Q: The target is a phage XkdN-like protein from Enterococcaceae.

Target sequence: MNIKSFMMEVVGDTKEVKLDRFEEPFVIEAISETENDRLKKVHTTKRRSKAGNTVKDLDTDKYGDALLARCVKTPDLQDAELQGYYKTEGSATDTLKAMLLAGEYANLTKEVLELNGFNESEDELKEEVKD

Starting nanobody, numbered sequentially: QVQLVESGGGSVQAGGSLRLSCAASGKTSEIRTLGWFRQAPGKEREGVAALIKGMDVTYYADSVKGRFTVSLDNAKNTVYLQMNSLKPEDTALYYCAASDLWFFNLPGLRENAYWGQGTQVTVSA

Backbone model:
Amino acid sequence: MNIKSFMMEVVGDTKEVKLDRFEEPFVIEAISETENDRLKKVHTTKRRSKAGNTVKDLDTDKYGDALLARCVKTPDLQDAELQGYYKTEGSATDTLKAMLLAGEYANLTKEVLELNGFNESEDELKEEVKD
Amino acid sequence: QVQLVESGGGSVQAGGSLRLSCAASGKTSEIRTLGWFRQAPGKEREGVAALIKGMDVTYYADSVKGRFTVSLDNAKNTVYLQMNSLKPEDTALYYCAASDLWFFNLPGLRENAYWGQGTQVTVSA
């Protein structure tokens, strides 16, 4: 067993996603679990229960929007001209939501989560591979 | 096609507990989001709780947060709703919901779900 075989640079996969309303494809990327965990933490509120224990409440709606926006590489959702066009200055997540029809947003979410390996299992990931 | 079958409903006194089950069958490998909704007489169907398979993400309506817990036994394709500290206002027909898309909020899931037939929960004062 060679421990160096486990020493790989974390380079997220990318994928083009063509949405028909746009001339150029979106480009999405996978992220590390370290980055995913950071996104969860940013959207988690801590409170104390009546028993005195710390309880963590994840705002899943905000986390989901942040995860999607973080995984969009192209277009650059931080671009000031793009944000100005949609009147969503300072918010990559609001910009992405303003750009897309509801079905397009759902489709992009599906592609991002599949690229990041959030399918149930390897067998279920292979269900579309015939031959 | 996905078929959802709920069970575990019944009658209980306020402060009691119940555990609902929803067994999924058919094209279950395509399911991404699972959840629970409820409908009291004369009211619209409202979201209760949901989870996203494979992401360790669960979420809840404010009215049940801290009292209800949604969970998944992936091997059995069965989603559970543990309901504690039940109140008369929890009385409703409870529906299992599933979707082949990822949803991070209950309204989104509601608009895109497959539904079970429901199981009645009645909480007496």

A: All structures and outcomes here are computed, not measured, with binding judged from predicted interfaces.

Q: What happens on changing the nanobody's tryptophan 102 to leucine and phenylalanine 104 to alanine?

A: In CDR3, Trp102 rests on target Lys110, Leu113 and Glu114, while Phe104 meets target Tyr63, Gly64 and Leu113 and hydrogen-bonds through its backbone to Thr60. The calculation strongly disfavors this variant and finds no reliable pose. Shrinking both aromatics probably removes too much buried surface.

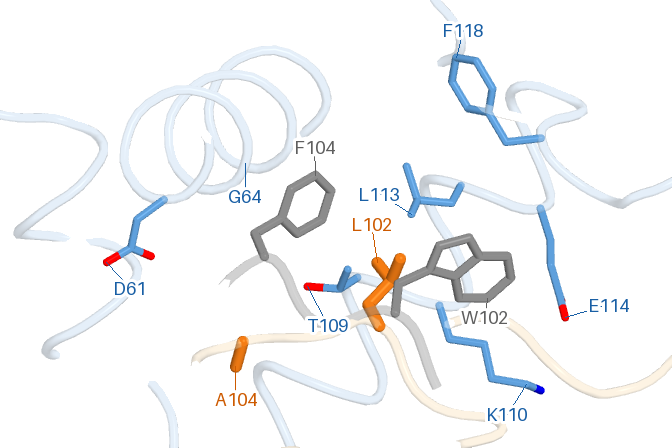
Tryptophan 102 to leucine and phenylalanine 104 to alanine, overlaid on the earlier pose near target Gly64 and Leu113, with old side chains gray, new ones orange and target residues blue. Here and below, any dashes link polar atoms that lie close in one sampled model; only those that persist from model to model count as bonds in the text.

Q: What about arginine 32 to histidine and glycine 54 to phenylalanine?

A: Arg32 in CDR1 only grazes target Asn119, as Gly54 in CDR2 does Phe118. This variant is favored and becomes the parent sequence. His32 settles against target Asn119, and Phe54 covers Phe118, Asn119 and Glu120. Binder Trp102 gains a hydrogen bond to the target's Phe118 backbone, though binder Ser29 leaves Glu124. Fuller coverage of this target loop likely helps.

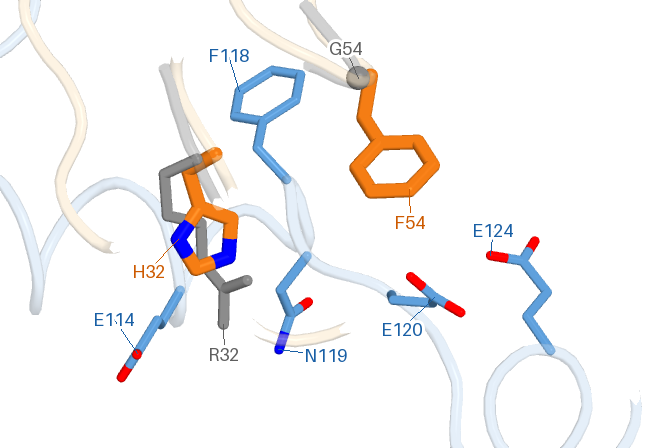
Arginine 32 to histidine and glycine 54 to phenylalanine, by target Phe118, Asn119 and Glu120.

Q: And aspartate 56 to glutamate with asparagine 105 to tryptophan?

A: Asp56 brushes target Lys40, and Asn105 hydrogen-bonds to target Asp61. The pair is heavily disfavored, with no convincing placement. Tryptophan may be too bulky for that polar contact.

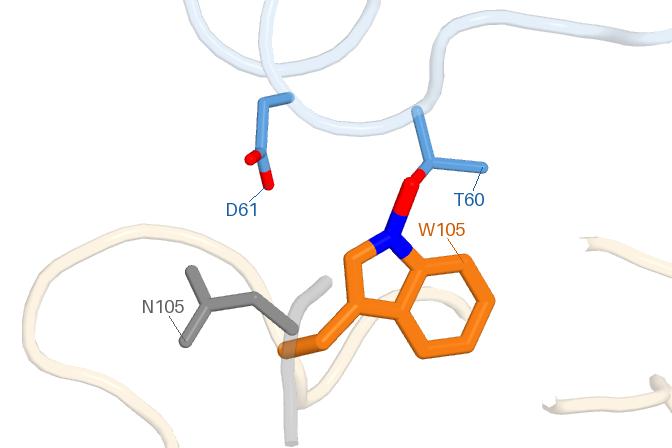
Asparagine 105 to tryptophan, beside target Thr60 and Asp61.

Q: How do phenylalanine 54 to valine and valine 57 to isoleucine fare?

A: Phe54 spans target residues 118 to 120, and Val57 touches target Thr60. The calculation is about neutral, so the parent sequence stays. Val54 reaches only target Phe118, and Ile57 shifts to Tyr63. Binder Trp102 loses its hydrogen bond, while Phe104 gains a backbone bond with target Asp61. The gains and losses may cancel.

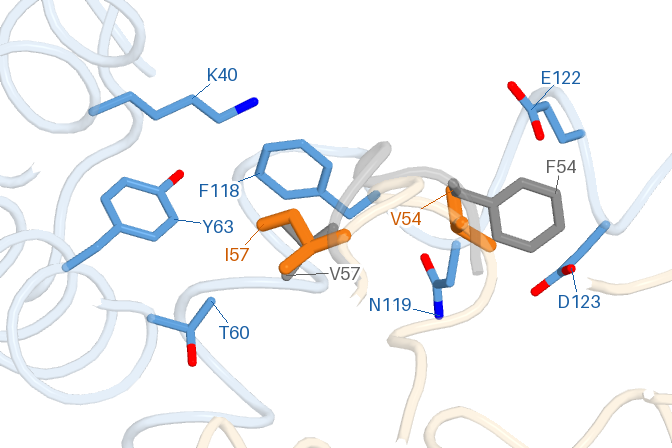
Phenylalanine 54 to valine and valine 57 to isoleucine, with target Thr60, Tyr63 and Phe118.

Q: What if valine 57 to isoleucine accompanies serine 29 to arginine?

A: Val57 lies against target Thr60, and Ser29 now against Leu125. The calculation favors this variant, and both changes enter the parent sequence. Arg29 forms salt bridges with target Glu120 and Glu128, and Ile57 touches both Thr60 and Tyr63. Binder Phe104 gains the backbone bond with target Asp61, while binder Met55 leaves Tyr63. Charge pairing with the acidic patch plausibly helps, though isoleucine may contribute.

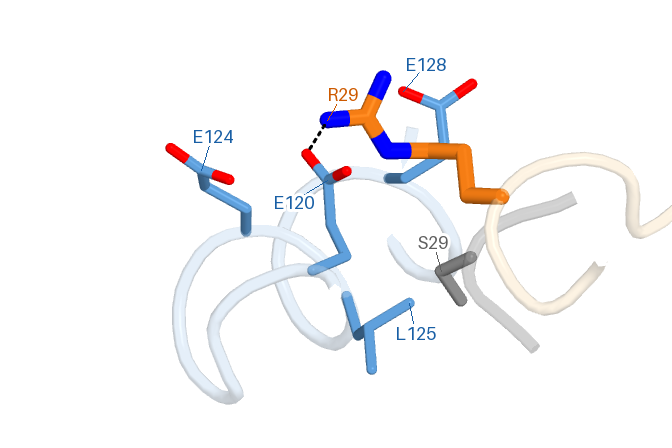
Serine 29 to arginine, among target Glu120, Glu124 and Glu128.

Q: What comes of phenylalanine 54 to isoleucine and phenylalanine 104 to leucine?

A: Phe54 covers the target's Phe118 loop, and Phe104 its helical residues Tyr63, Gly64 and Leu113. The variant is strongly disfavored and cannot be placed reliably. Both replacements are hydrophobic, suggesting that ring shape or size matters too.

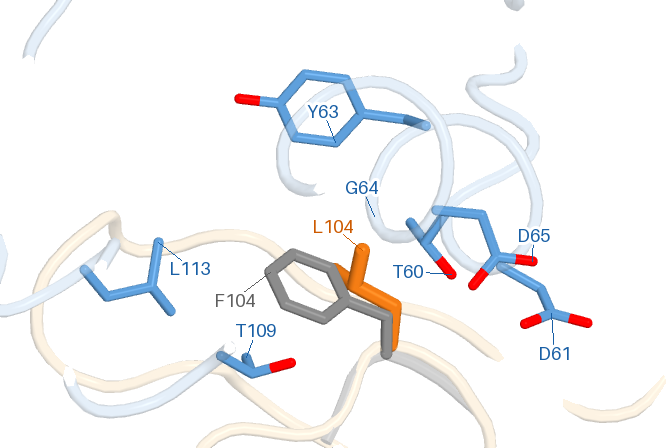
Phenylalanine 104 to leucine, overlaid on the earlier pose near target Tyr63, Gly64 and Leu113.

Q: And phenylalanine 54 to valine with leucine 101 to histidine?

A: Phe54 lies along that same loop, and Leu101 against target Lys110. These changes are disfavored by a wide margin. Val54 keeps only target Phe118, while His101 touches Ala106 and Lys110. Binder Arg29 stops packing against target Glu128, and binder Trp102 loses its hydrogen bond. Valine was tolerated earlier, which casts suspicion on histidine, but the surrounding sequence differed.

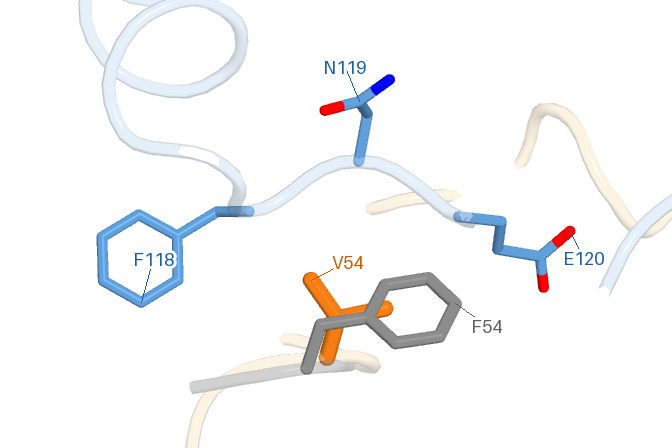
Phenylalanine 54 to valine, beside target Phe118, Asn119 and Glu120.

Q: How about tyrosine 59 to glutamate and phenylalanine 104 to tyrosine?

A: Tyr59 leans on target Thr60, and Phe104 sits against Tyr63, Gly64 and Leu113. The calculation sharply disfavors the pair, leaving the pose uncertain. A hydroxyl may fit poorly in that largely nonpolar site, or glutamate may repel target Asp61.

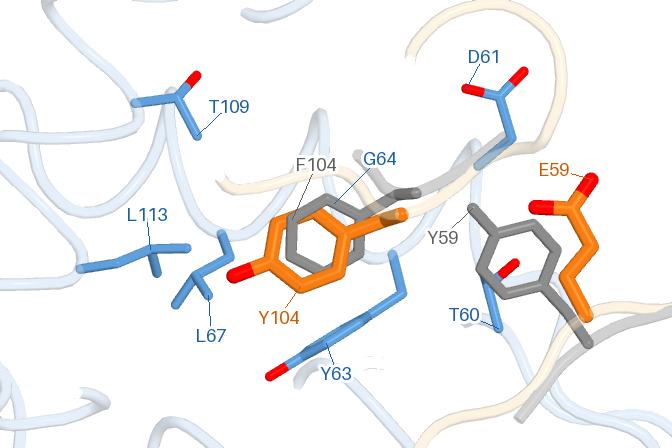
Tyrosine 59 to glutamate and phenylalanine 104 to tyrosine, overlaid on the earlier pose near target Thr60 and Leu113.

Q: What about reverting arginine 29 to serine and phenylalanine 54 to glycine?

A: Arg29 pairs with target Glu120 and Glu128, and Phe54 covers the Phe118 loop. The reversion is disfavored. Ser29 has no lasting contact and Gly54 scarcely reaches target Phe118, so lost salt bridges and packing are the likely cost.

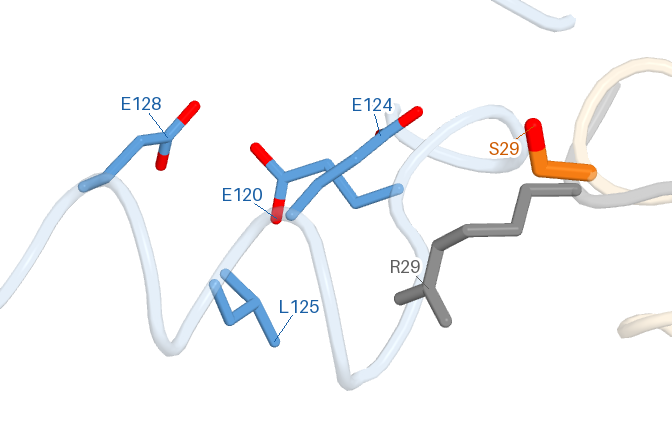
Arginine 29 to serine, near target Glu120 and Glu128.

Q: And tyrosine 59 to leucine with phenylalanine 104 to tryptophan?

A: Both original residues contact target Thr60, with Phe104 also against Tyr63, Gly64 and Leu113. This variant is strongly disfavored and lacks a dependable pose. The larger ring may crowd the site, although losing Tyr59 could also matter.

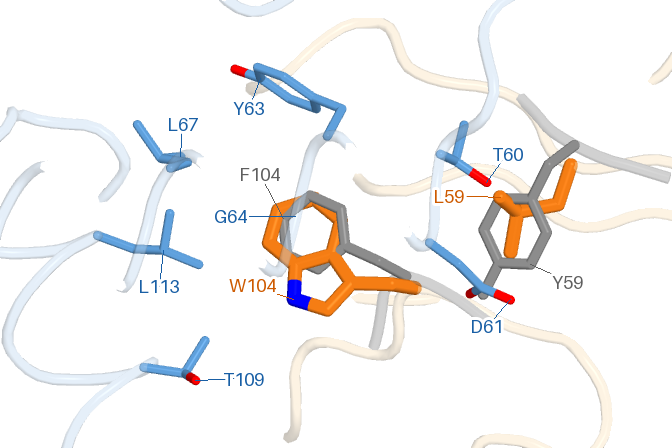
Tyrosine 59 to leucine and phenylalanine 104 to tryptophan, by target Thr60, Tyr63 and Leu113.

Q: What do glutamate 30 to arginine and tryptophan 102 to tyrosine do?

A: Glu30 has no consistent partner. Trp102 touches target Lys110, Leu113, Glu114 and Asn119 and bonds to the Phe118 backbone. The calculation favors the variant, making it the parent sequence. Tyr102 keeps that bond and packs against target Lys110, Leu113 and Phe118, while Arg30 reaches Leu125. Binder Lys27 and Thr28 now engage target Glu128, and binder Arg29 forms its salt bridge with Glu124. A more positive CDR1 probably suits this acidic helix, but neither change is tested alone.

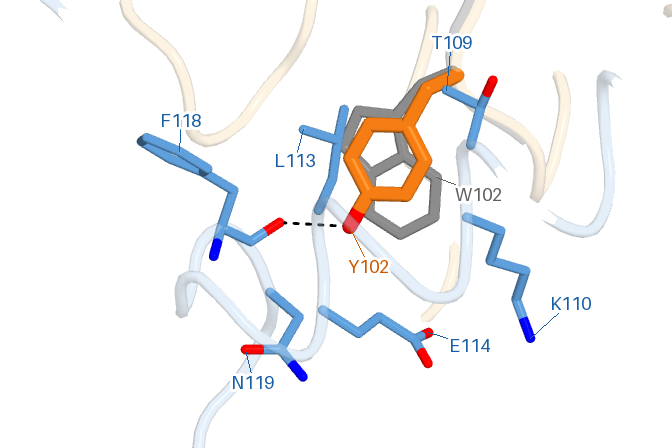
Tryptophan 102 to tyrosine, with target Lys110, Leu113 and Phe118.

Q: How do leucine 101 to proline and asparagine 105 to leucine compare?

A: Leu101 contacts target Lys110, and Asn105 hydrogen-bonds to Asp61. Heavily disfavored, the variant has no trustworthy pose. Proline may distort CDR3, and leucine's side chain cannot supply the hydrogen bond.

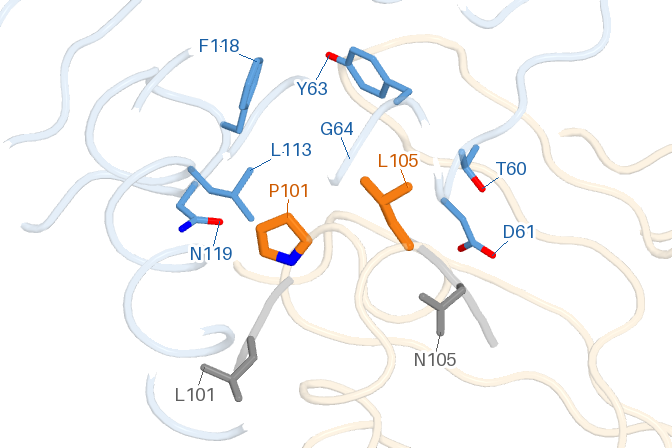
Leucine 101 to proline and asparagine 105 to leucine, with target Asp61 and Leu113.

Q: And arginine 29 to threonine with tyrosine 102 to leucine?

A: Arg29 lies among target Glu120, Glu124 and Glu128, and Tyr102 bonds to the Phe118 backbone. The calculation strongly disfavors this pair and settles on no clear arrangement. Losing both a positive charge and a hydrogen-bonding ring could explain it.

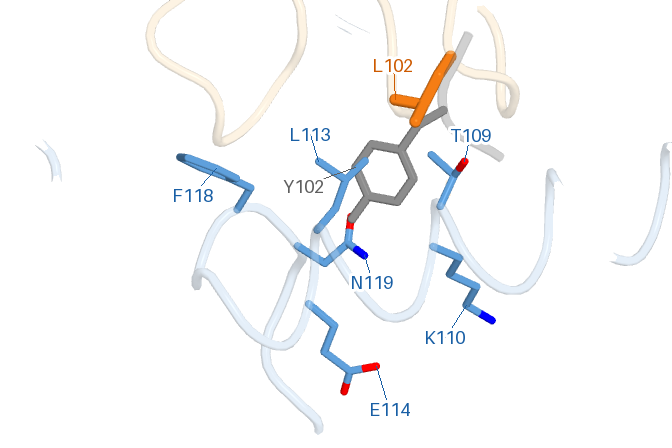
Tyrosine 102 to leucine, near target Lys110, Leu113 and Phe118.

Q: What about aspartate 100 to valine and phenylalanine 104 to tyrosine?

A: Asp100 only skims target Lys110, whereas Phe104 nestles against Thr60, Tyr63, Gly64 and Leu113. The variant is greatly disfavored, its placement unresolved. Tyr104 has now fared badly with different partners, which points toward its hydroxyl.

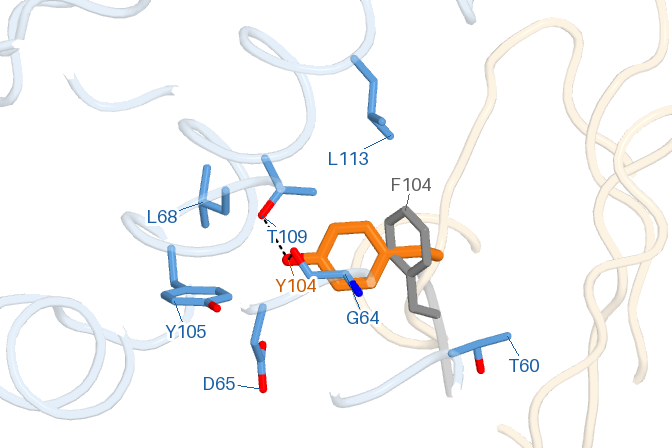
Phenylalanine 104 to tyrosine, by target Thr60, Gly64 and Leu113.

Q: What follows from tyrosine 59 to asparagine and phenylalanine 103 to leucine?

A: Tyr59 rests on target Thr60, and Phe103 on Ala106. Together the changes are strongly disfavored. Asn59 hydrogen-bonds to target Thr60, but Leu103 holds no stable contact, and binder residues 27 to 29 lose interactions with target Glu128. Lost aromatic packing may be responsible, though the local contacts do not explain the effect on CDR1.

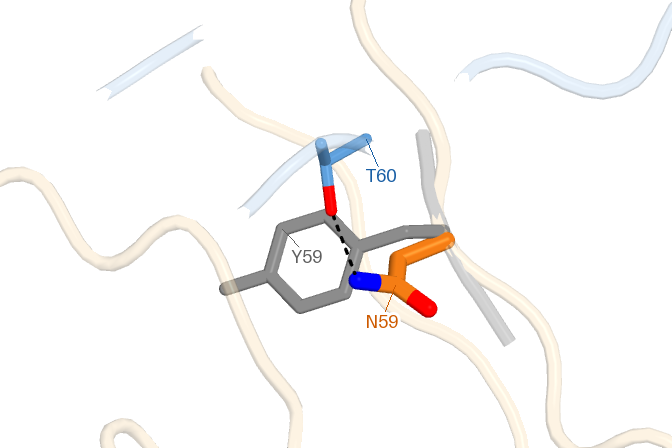
Tyrosine 59 to asparagine, beside target Thr60.

Q: And arginine 29 to serine with phenylalanine 54 to leucine?

A: Arg29 makes a salt bridge with target Glu124, and Phe54 spans Phe118 to Glu120. The calculation disfavors this variant. Ser29 still touches target Glu124 and hydrogen-bonds to Glu128, while Leu54 keeps Phe118 and Asn119. Binder His32 gains a hydrogen bond to target Glu120, apparently too little to replace the charge and ring.

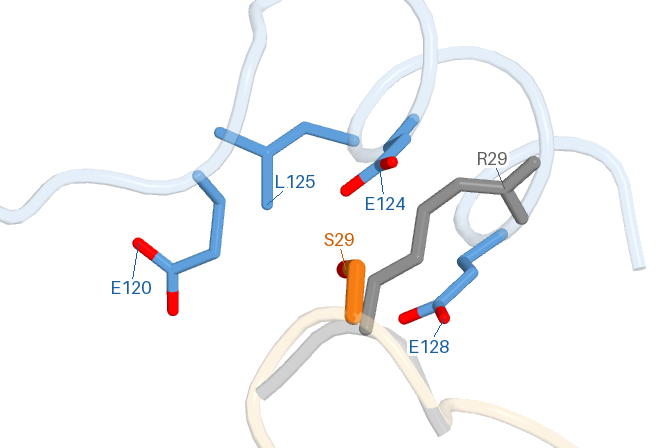
Arginine 29 to serine, among target Glu120, Glu124 and Glu128.

Q: How about tyrosine 102 to phenylalanine and phenylalanine 104 to tyrosine?

A: Tyr102 bonds to the target's Phe118 backbone, and Phe104 fits against Gly64 and Leu113. The swap is strongly disfavored, with no credible pose. It probably removes a useful hydroxyl and adds one where it fits poorly.

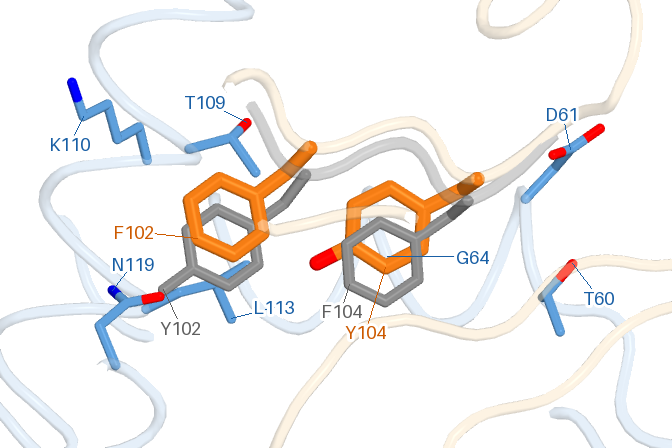
Tyrosine 102 to phenylalanine and phenylalanine 104 to tyrosine, near target Gly64, Lys110 and Leu113.

Q: Which design comes out best?

A: It combines serine 29 to arginine, glutamate 30 to arginine, arginine 32 to histidine, glycine 54 to phenylalanine, valine 57 to isoleucine and tryptophan 102 to tyrosine. The calculation strongly favors it over the start and models its interface with confidence.

Final sequence: QVQLVESGGGSVQAGGSLRLSCAASGKTRRIHTLGWFRQAPGKEREGVAALIKFMDITYYADSVKGRFTVSLDNAKNTVYLQMNSLKPEDTALYYCAASDLYFFNLPGLRENAYWGQGTQVTVSA

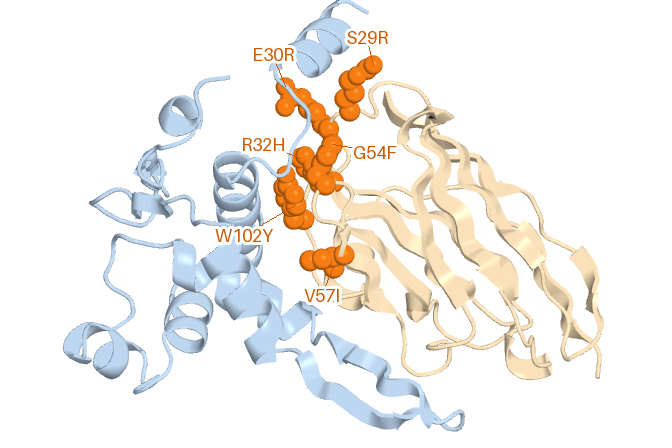
The final complex, with the target pale blue, the binder pale orange and side chains that differ from the start as orange spheres.

Q: What does this target want from a binder?

A: The predictions favor an aromatic CDR3 core: Phe104 against target Tyr63, Gly64 and Leu113, and a ring at 102 that can donate a hydrogen bond to the target's Phe118 backbone. They also favor Phe54 across the target's 118 to 120 loop, a branched hydrophobic residue at 57 near target Thr60 and Tyr63, and CDR1 arginines facing the acidic stretch from Glu120 to Glu128.

Variants that replace binder Phe104, even with another aromatic, put leucine at 102 or remove Arg29 are disfavored. So are those altering Tyr59, Leu101, Phe103 or Asn105, the polar partner of target Asp61. Because the changes come in pairs, each single-position preference remains an inference.